Scientist: The target is a serine aminopeptidase S33 domain-containing protein from Actinomycetes, possibly just one domain of it.

Target sequence: MDKSVTWKPDVLGIGYLQATLELKPDAEGEVVATLVKALPPKVPSFFSRLVGKAEQVATNTDVLYIHGWSDYFFQKNLAEYWRSQGAQFYALDLRKYGRSIRPGQSEGFIEDLSDYDEEIELALEVMGHGTEKSHSDSRAAAGRKLVLMGHSTGGLVLSLWADRNPGRADAVVLNSPWLEYQLTAAARALVTPALRAGAKLNPKTKMPSIDFGFYSRTIDIHKDGEWEFNLDWRPEHGFPVRPAWLNAILTGHAKVAAGLDIDAPVFTWLSTKSLLVPRWSPELKKADVAIDVNIVAARVHHLGKLVTLSRIENAMHDVILSARPVRQKAFAELTRWLKAYL

Starting minibinder: VDVDDFVDFFDDDDDDDFFDEVFIAVIARVLRMIREFQKTGGKKLSPDEWALILAVAVIQVDQFLIMFYYYKEFNDDDDDDDDDDDRRRRRRRR

Predicted starting complex, target first:
């Protein structure tokens, strides 16, 4: 399929382009997603020239990355990693996130996680990985591989997509995927029917939530972290939680719990521990403060038949934003895995 | 009730008062949601609005209990493990 889009400079600056993907409008008006492309360097770095012939484990590979809740693609170090391994890197800002936000929209709002199939498929068509047989034959003749990478909620979205779309991905890479909500079984039994009933007539009401801003504090260069990002697109206390969105998330979690059958090899990073505490300490920069990693680890084997779980000591929720020795170890473990399974 | 002010108060050393104040904040958050529904839909709440309030209340209480669990585990493990490890290491080195 020949999908033509207009590429323009991205907000990340030199080396990044973005394209707007038009989606079906909804009750809030225009709906778009945004595909970001990381360009190869025009002039290789001096260090790259000196190393020159280092083994690359992702040559002939295209990567699609999807961000999490209250997030967008800003992680230049992730794009640099994939490029250093010979891959062409793309990132997708889902509808109503980051670059894709339009005035008057409810941030991150979705009623069914399968609705993201629209922007995922459009992105894949632009990347040359669409469903059209003549285009697919051309890609198959060239032998280009597809890697789907998701962080947190993006990991959930891509896991569900890969389960519904067998044969499309050559590998799935998950960064702290949000595969299970941290609710007790008793609470889930009470919440599920009540939330479904309430969400039907009140889908967008802002639900009160407890968010101390600690995860934002661990990564923000202007606080206790190392990373620069747009606080309008990644607010300190997250987006408002809305009933229809939470119902969509819990429905997705239930599908993972029942078991998926992703037919590609699956790699997952998780921190070794969570700290879901209401008080700040420096230890929060050495743990996952957003999800319960043990509950998620118990769900990782539900994803498919060939699954690898890498537990990274001292990792934060976004593992590749952790301290330098921690993120270097995480990338090294992914590289070893890609060499074996990609 | 401002959650940030509530959290600052709970940075005190009194863990019993901390638990009570966080629980009060949970109640206040549920009451705020009821007020928001009453502002937009009138004073009589529909069964669907009550169902949503119930879901929020259950989630908030469950999340509070999970945070209390992590808070207790984090504090207890730090005290016990550090003391035992230091004492054993000093004895072994001597």
């Amino acid at each position: 399929m020949d999908k033509s889009v207009t590429w323009k400079p991205d907000v990340l600056g030199i080396g990044y382009l973005q394209a707007t993907l038009e989606l079906k409008p909804d009750a809030e008006g225009e709906v778009v997603a945004t595909l970001v492309k990381a360009l190869p360097p025009k002039v290789p770095s001096f260090f790259s020239r000196l190393v020159g012939k280092a083994e690359q484990v992702a040559t002939n590979t295209d990567v699609l990355y999807i961000h999490g809740w209250s997030d967008y693609f800003f992680q230049k170090n992730l794009a640099e990693y994939w490029r250093s391994q010979g891959a062409q890197f793309y990132a997708l800002d889902l509808r109503k996130y980051g670059r894709s936000i339009r005035p008057g929209q409810s941030e991150g709002f979705i009623e069914d996680l399968s609705d993201y199939d629209e922007e995922i498929e459009l992105a894949l068509e632009v990347m040359g990985h669409g469903t059209e047989k003549s285009h697919s034959d051309s890609r198959a003749a060239a032998g280009r591989k597809l890697v789907l990478m998701g962080h947190s909620t993006g990991g959930l979205v891509l896991s569900l997509w890969a389960d519904r779309n067998p044969g499309r991905a050559d590998a799935v890479v998950l960064n702290s995927p949000w595969l299970e909500y941290q609710l007790t079984a008793a609470a889930r039994a009470l919440v599920t029917p009540a939330l479904r009933a309430g969400a039907k007539l009140n889908p967008k009401t802002k639900m009160p939530s407890i968010d101390f801003g600690f995860y934002s504090r661990t990564i923000d260069i202007h606080k206790d972290g190392e990373w620069e990002f747009n606080l309008d697109w990644r607010p300190e206390h997250g987006f408002p939680v809305r009933p229809a969105w939470l119902n969509a998330i819990l429905t997705g979690h239930a599908k993972v719990a029942a078991g998926l059958d992703i037919d590609a090899p699956v790699f997952t990073w998780l921190s070794t521990k969570s700290l879901l505490v209401p008080r700040w300490s420096p230890e929060l920069k050495k743990a996952d403060v957003a999800i319960d990693v043990n509950i998620v680890a118990a769900r990782v084997h539900h994803l498919g038949k060939l699954v690898t779980l890498s537990r990274i000591e001292n990792a934060m929720h976004d593992v590749i934003l952790s301290a330098r020795p921690v993120r270097q170890k995480a990338f090294a473990e992914l590289t070893r895995w890609l060499k074996a399974y990609l | 009730v401002d959650v940030d002010d509530f959290v600052d108060f709970f940075d005190d050393d009194d863990d019993d008062d901390f638990f009570d104040e966080v629980f009060i904040a949970v109640i206040a958050r549920v009451l705020r949601m009821i007020r928001e529904f009453q502002k937009t839909g009138g004073k009589k709440l529909s069964p669907d609005e009550w169902a949503l309030i119930l879901a929020v209340a259950v989630i908030q209480v469950d999340q509070f209990l999970i945070m209390f669990y992590y808070y207790k585990e984090f504090n207890d493990d730090d005290d016990d493990d550090d003391d035992d490890d230091d004492r054993r290491r000093r004895r072994r080195r001597r």

Colleague: Every structure and binding change we discuss is a computational prediction rather than an experimental observation.

Scientist: What happens with Arg29Trp, in the binder's second helix, together with Met67Ile, in its third?

Colleague: Predicted binding is essentially unchanged, so the starting design remains the incumbent. Arg29 rests against the target's Pro208 and Ile210. Tryptophan keeps Pro208, trades Ile210 for Met207 and hydrogen-bonds to the Lys206 backbone. Ile67 touches the target's Ile210, Phe212 and Pro278, as methionine does. The binder's Tyr71 loses its hydrogen bond to target Arg279, so gains and losses may cancel.

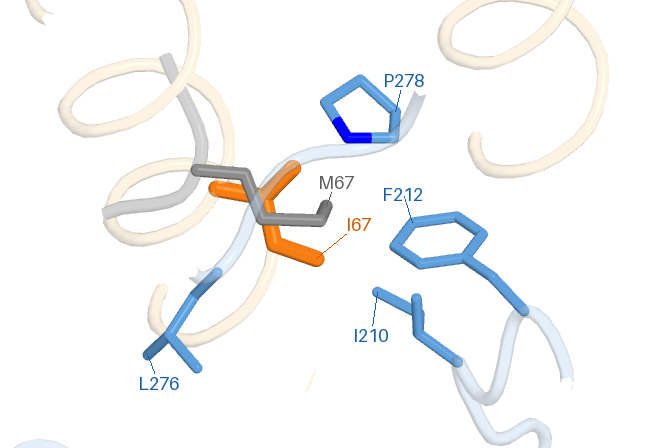
Met67Ile beside target Ile210, Phe212 and Pro278, with the old side chain gray, the new one orange and target residues blue. In every panel, a dashed line is a polar contact in that particular model; some don't hold up in repeat predictions, and the text doesn't count them.

Scientist: And Asp4Glu, in the binder's first helix?

Colleague: It outperforms the starting design in silico and becomes the incumbent. Glutamate keeps the negative charge and generally suits helices better than aspartate, which might help. Neither residue makes lasting contact with the target, though, so the interface offers no explanation.

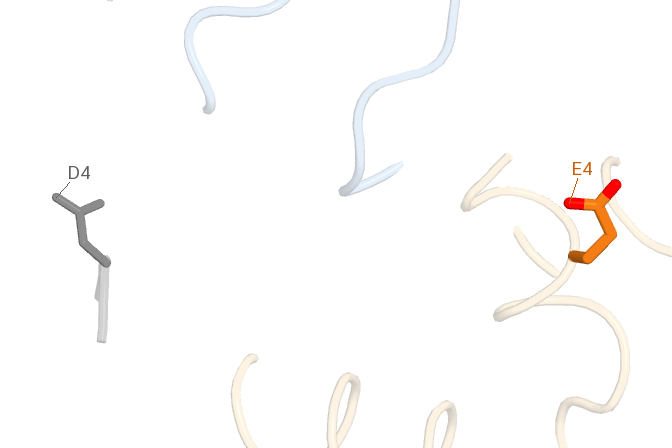
Asp4Glu, with the old binder laid onto the new pose and no target residue near enough to draw.

Scientist: How about Lys44Pro in a binder loop, with Tyr70Gln in the third helix?

Colleague: Predicted binding is reduced, and both are dropped. Position 44 stays off the target either way. Tyr70 lies against the target's Ser274, Leu275 and Leu276 and hydrogen-bonds to Asp292. Glutamine retains only Leu276, adding a hydrogen bond to its backbone. A polar side chain may cover those leucines poorly, but the proline could also contribute by constraining the binder's loop.

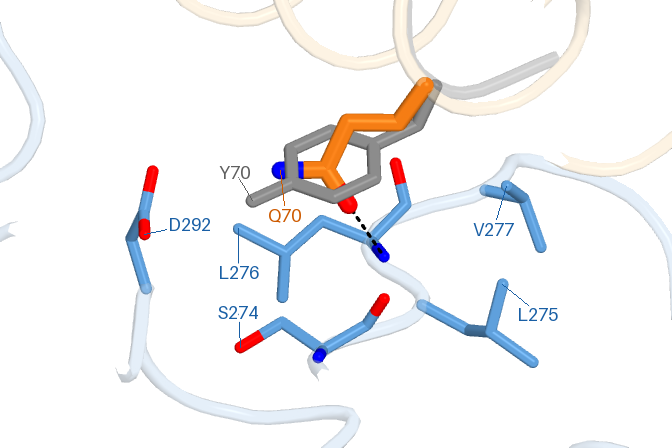
Tyr70Gln with target Ser274, Leu275, Leu276 and Asp292.

Scientist: What do Ala55Arg and Gln63Met do, both in the third helix?

Colleague: This variant underperforms in silico by a wide margin and is discarded. In the incumbent, Ala55 sits against target Leu195, while Gln63 only grazes Tyr181 and Ile210. The variant has no reliable docked arrangement, so its contacts can't be described. A long, charged arginine plausibly fits badly against that hydrophobic surface, although the two replacements can't be separated here.

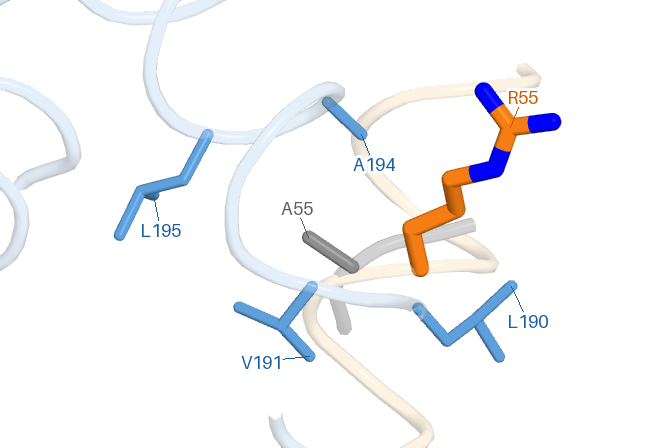
Ala55Arg with target Leu190, Val191, Ala194 and Leu195.

Scientist: What about Asp2Tyr, in the loop at the binder's beginning?

Colleague: Predicted binding is reduced, so Asp2 stays. Neither side chain engages the target consistently. Far along the chain, the binder's Leu54 loses touch with target Ala194, but nothing clearly connects that to the replacement.

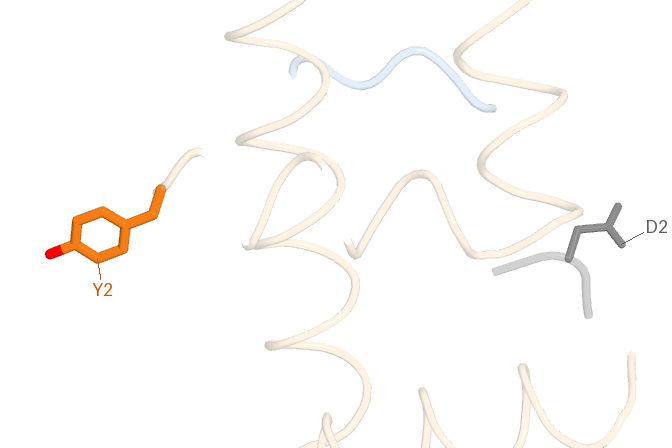
Asp2Tyr, with the old binder superimposed on the new pose and no target residue within drawing range.

Scientist: Suppose the third helix takes Gln60Leu and Phe74Leu.

Colleague: Predicted binding is improved, and this variant is the new incumbent. Gln60 hydrogen-bonds to the backbone of target Pro208 and touches Ile210. Leucine gives up that bond and nestles against Ser209 and Ile210. The binder's Arg29 also gains contact with Ile210 and a hydrogen bond to the Ser209 backbone. At position 74, phenylalanine contacts target Leu275 and Glu283, whereas leucine just brushes Leu275. Nonpolar packing around Ile210 is a plausible source of the gain, but neither replacement is assessed alone.

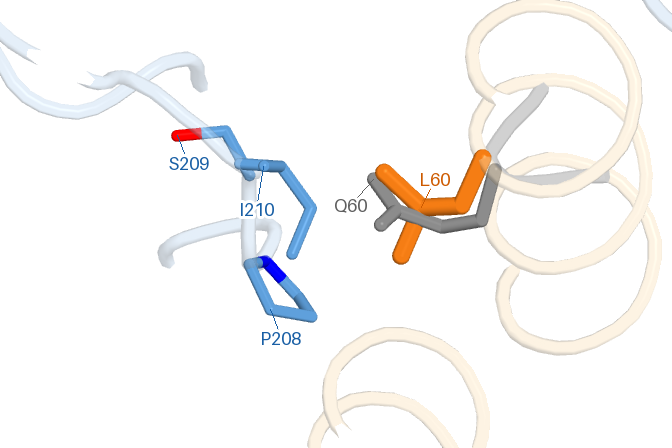
Gln60Leu with target Pro208, Ser209 and Ile210.

Scientist: How does Met67Val fare?

Colleague: It underperforms the incumbent in silico, so methionine stays. Both side chains touch target Pro278, while the binder's Arg29 loses Ile210 and its Phe10 picks up Pro278. Valine is shorter than either methionine or the isoleucine tolerated alongside Arg29Trp, so it may fill this space less well. The contacts alone don't establish that.

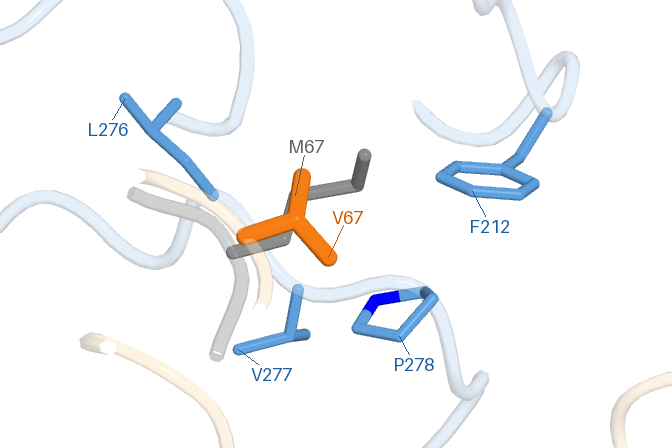
Met67Val with target Phe212, Leu276, Val277 and Pro278.

Scientist: And Ala55Leu by itself?

Colleague: Predicted binding is sharply reduced, and alanine is retained. Leucine reaches the target's Val191 and Met207 as well as Leu195, but the binder's Ala51, a helical turn away, loses target Ala194. I infer that extra bulk disturbs the close fit between the two helices, which would also fit the arginine variant. Touching more hydrophobic residues needn't help where space is tight.

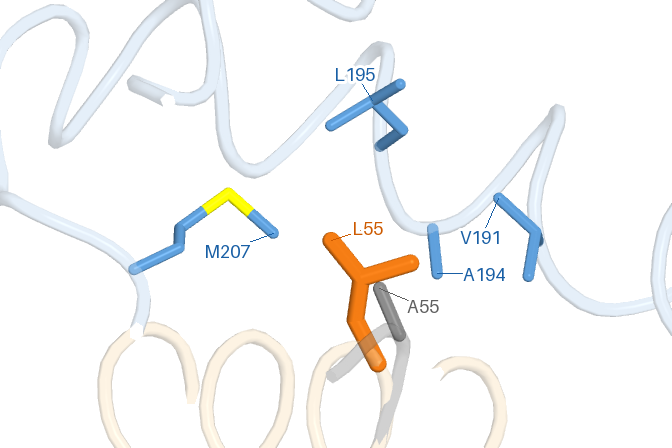
Ala55Leu with target Val191, Ala194, Leu195 and Met207.

Scientist: What does Asp62Glu do in the third helix?

Colleague: It leaves predicted binding about unchanged, and the incumbent stands. Both acids lie against target Leu183, Thr184 and Ala187 and hydrogen-bond to Thr184, including its backbone. The carboxylate apparently finds its partner at either length. Elsewhere, the binder's Ile66 gains target Gln182, while its Asp15 loses a salt bridge to Arg279.

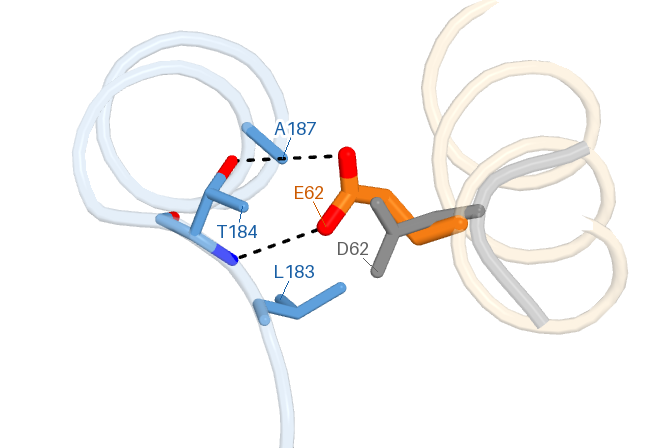
Asp62Glu with target Leu183, Thr184 and Ala187.

Scientist: What about Ile59Val with Tyr71Phe, on that same helix?

Colleague: The pair underperforms in silico and isn't kept. Valine still touches target Val191, though with less hydrophobic bulk than isoleucine. Tyr71 leans on target Arg279 and hydrogen-bonds to it, whereas phenylalanine, lacking the hydroxyl, only skims Val277 and Arg279. The lost bond is the more visible suspect, but either replacement could be responsible.

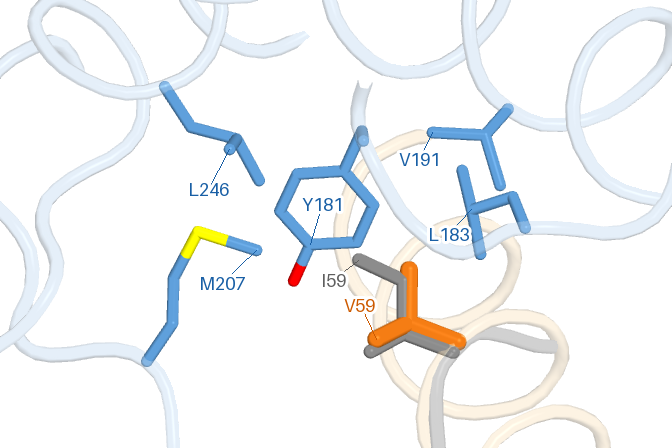
Ile59Val with target Tyr181, Leu183, Val191, Met207 and Leu246.

Scientist: How about Ile66Asn, also in the third helix?

Colleague: Predicted binding holds about level, so Ile66 stays. Isoleucine contacts the target's Leu183 and Leu276, while the polar asparagine hardly reaches Leu276. The binder's Leu74 gains target Glu283. Either that compensates, or the hydrophobic contacts at position 66 contribute little.

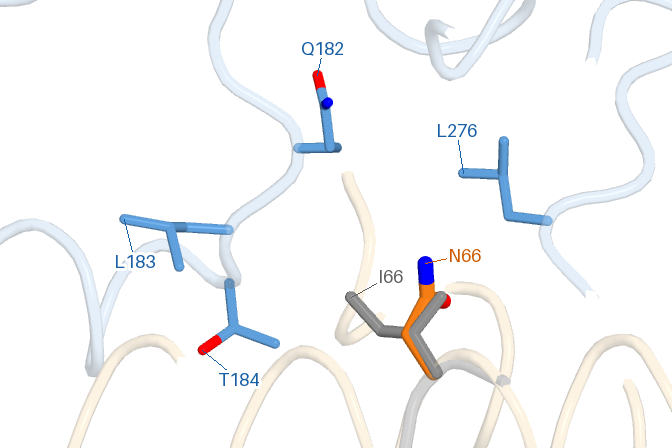
Ile66Asn with target Gln182, Leu183, Thr184 and Leu276.

Scientist: And Phe37Met, in the second helix, combined with Ile66Leu?

Colleague: Predicted binding is reduced, so neither carries forward. Methionine meets target Thr205 as phenylalanine does. Leu66 shifts from the target's Leu183 and Leu276 to Gln182, and the binder's Arg29 loses Ile210. Since asparagine gives up similar contacts at position 66 without an evident cost, that shift is a weak explanation. Losing the aromatic ring at 37 may matter, but the cause is unresolved.

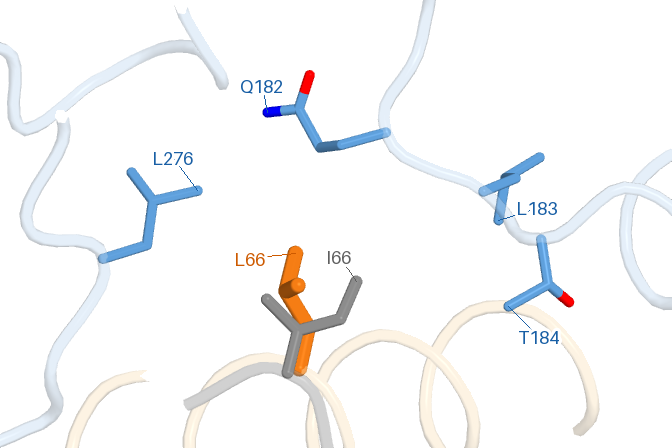
Ile66Leu with target Gln182, Leu183, Thr184 and Leu276.

Scientist: What comes of Phe18Ile in the second helix, with Phe68Met and Tyr70Met in the third?

Colleague: This variant outperforms the incumbent in silico and takes its place. Ile18 keeps phenylalanine's contacts with target Pro278 and Arg279, and position 68 has no steady target contact before or after. Met70 lets go of Ser274 but, unlike glutamine, holds both Leu275 and Leu276, as suits a flexible nonpolar side chain. The binder's Tyr71 gains Val277 and Pro278 and its Ile59 gains Leu183, although Asp15 loses its salt bridge to Arg279. The helix may seat better, but the credit belongs to the combination.

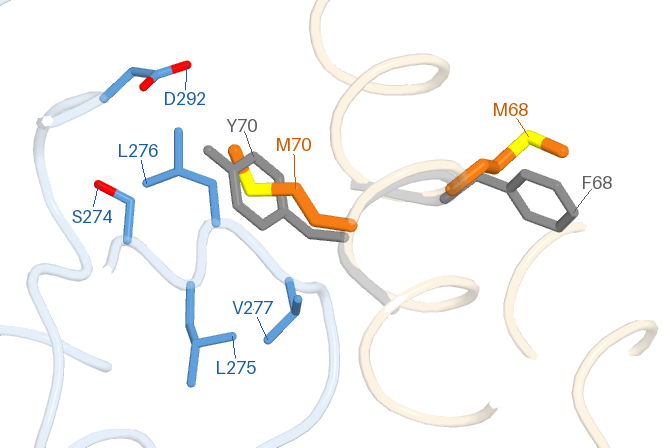
Tyr70Met and Phe68Met, with target Ser274, Leu275, Leu276, Val277 and Asp292.

Scientist: On that background, what about Asp2Tyr, Val7Ile and Asp62Glu together?

Colleague: Predicted binding is roughly unchanged, and none is adopted. Tyr2 stays clear of the target, so its earlier penalty seems either context-dependent or offset here. In the first helix, Ile7 lightly touches target Phe212, where valine has no steady contact. Glu62 preserves aspartate's hydrogen bonds to Thr184. The binder's Gln63 gains a bond to the Ile210 backbone, while its Ile59 and Ile66 lose Leu183.

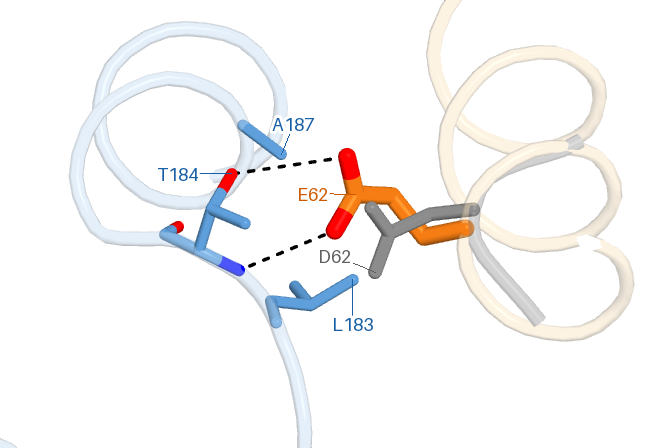
Asp62Glu, from the combined variant, with target Leu183, Thr184 and Ala187.

Scientist: And Asp62Glu alone on this incumbent?

Colleague: It performs about the same in silico, so aspartate remains. The Thr184 hydrogen bonds persist, and the same exchange appears: the binder's Gln63 bonds to target Ile210, Ile66 gains Gln182 and Leu276, and Ile59 and Ile66 release Leu183. Those shifts therefore seem to follow from the glutamate, without a net benefit.

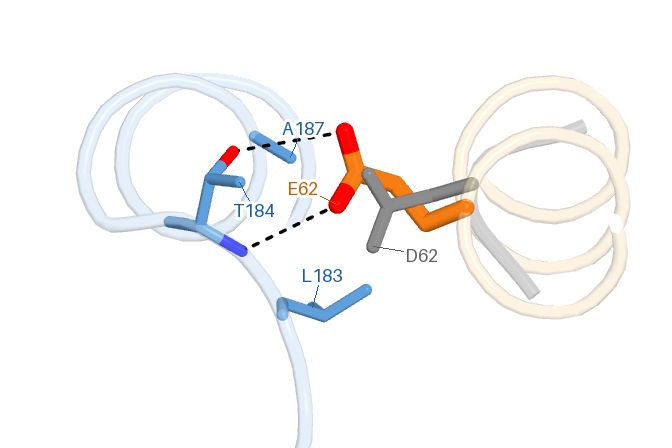
Asp62Glu alone, beside target Leu183, Thr184 and Ala187.

Scientist: Which design is best overall?

Colleague: The one carrying Asp4Glu, Phe18Ile, Gln60Leu, Phe68Met, Tyr70Met and Phe74Leu. It far outperforms the starting design in silico, with a confidently predicted interface.

Its sequence: VDVEDFVDFFDDDDDDDIFDEVFIAVIARVLRMIREFQKTGGKKLSPDEWALILAVAVILVDQFLIMMYMYKELNDDDDDDDDDDDRRRRRRRR

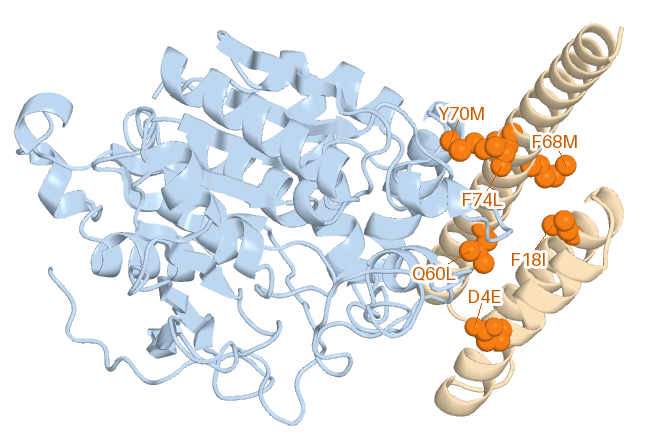
The whole final complex, with the target pale blue, the binder pale orange and side chains that differ from the start as orange spheres.

Scientist: So what does this target want from a binder?

Colleague: The predictions favor a largely nonpolar face on the binder's third helix. Ala51 and a small residue at 55 sit close to target Ala194 and Leu195, with Val58 and Ile59 covering Val191. Val56 and Leu60, helped by Arg29, Met33 and Phe37 from the second helix, meet the target loop from Thr205 to Ile210. Further along, Met67, Met70 and Leu74, joined by Ile18, supply hydrophobic side chains for the stretch from Leu275 to Pro278.

Polar contacts are selective: either acid at binder position 62 serves target Thr184, and Tyr71 offers its hydroxyl to Arg279. Position 66 tolerates a polar residue, and glutamate is preferred at 4 for reasons the contacts don't reveal.

Above all, the predictions favor avoiding bulk at position 55. They also disfavor valine at 67 and, less certainly because other replacements accompany them, glutamine at 70, valine at 59 and phenylalanine at 71.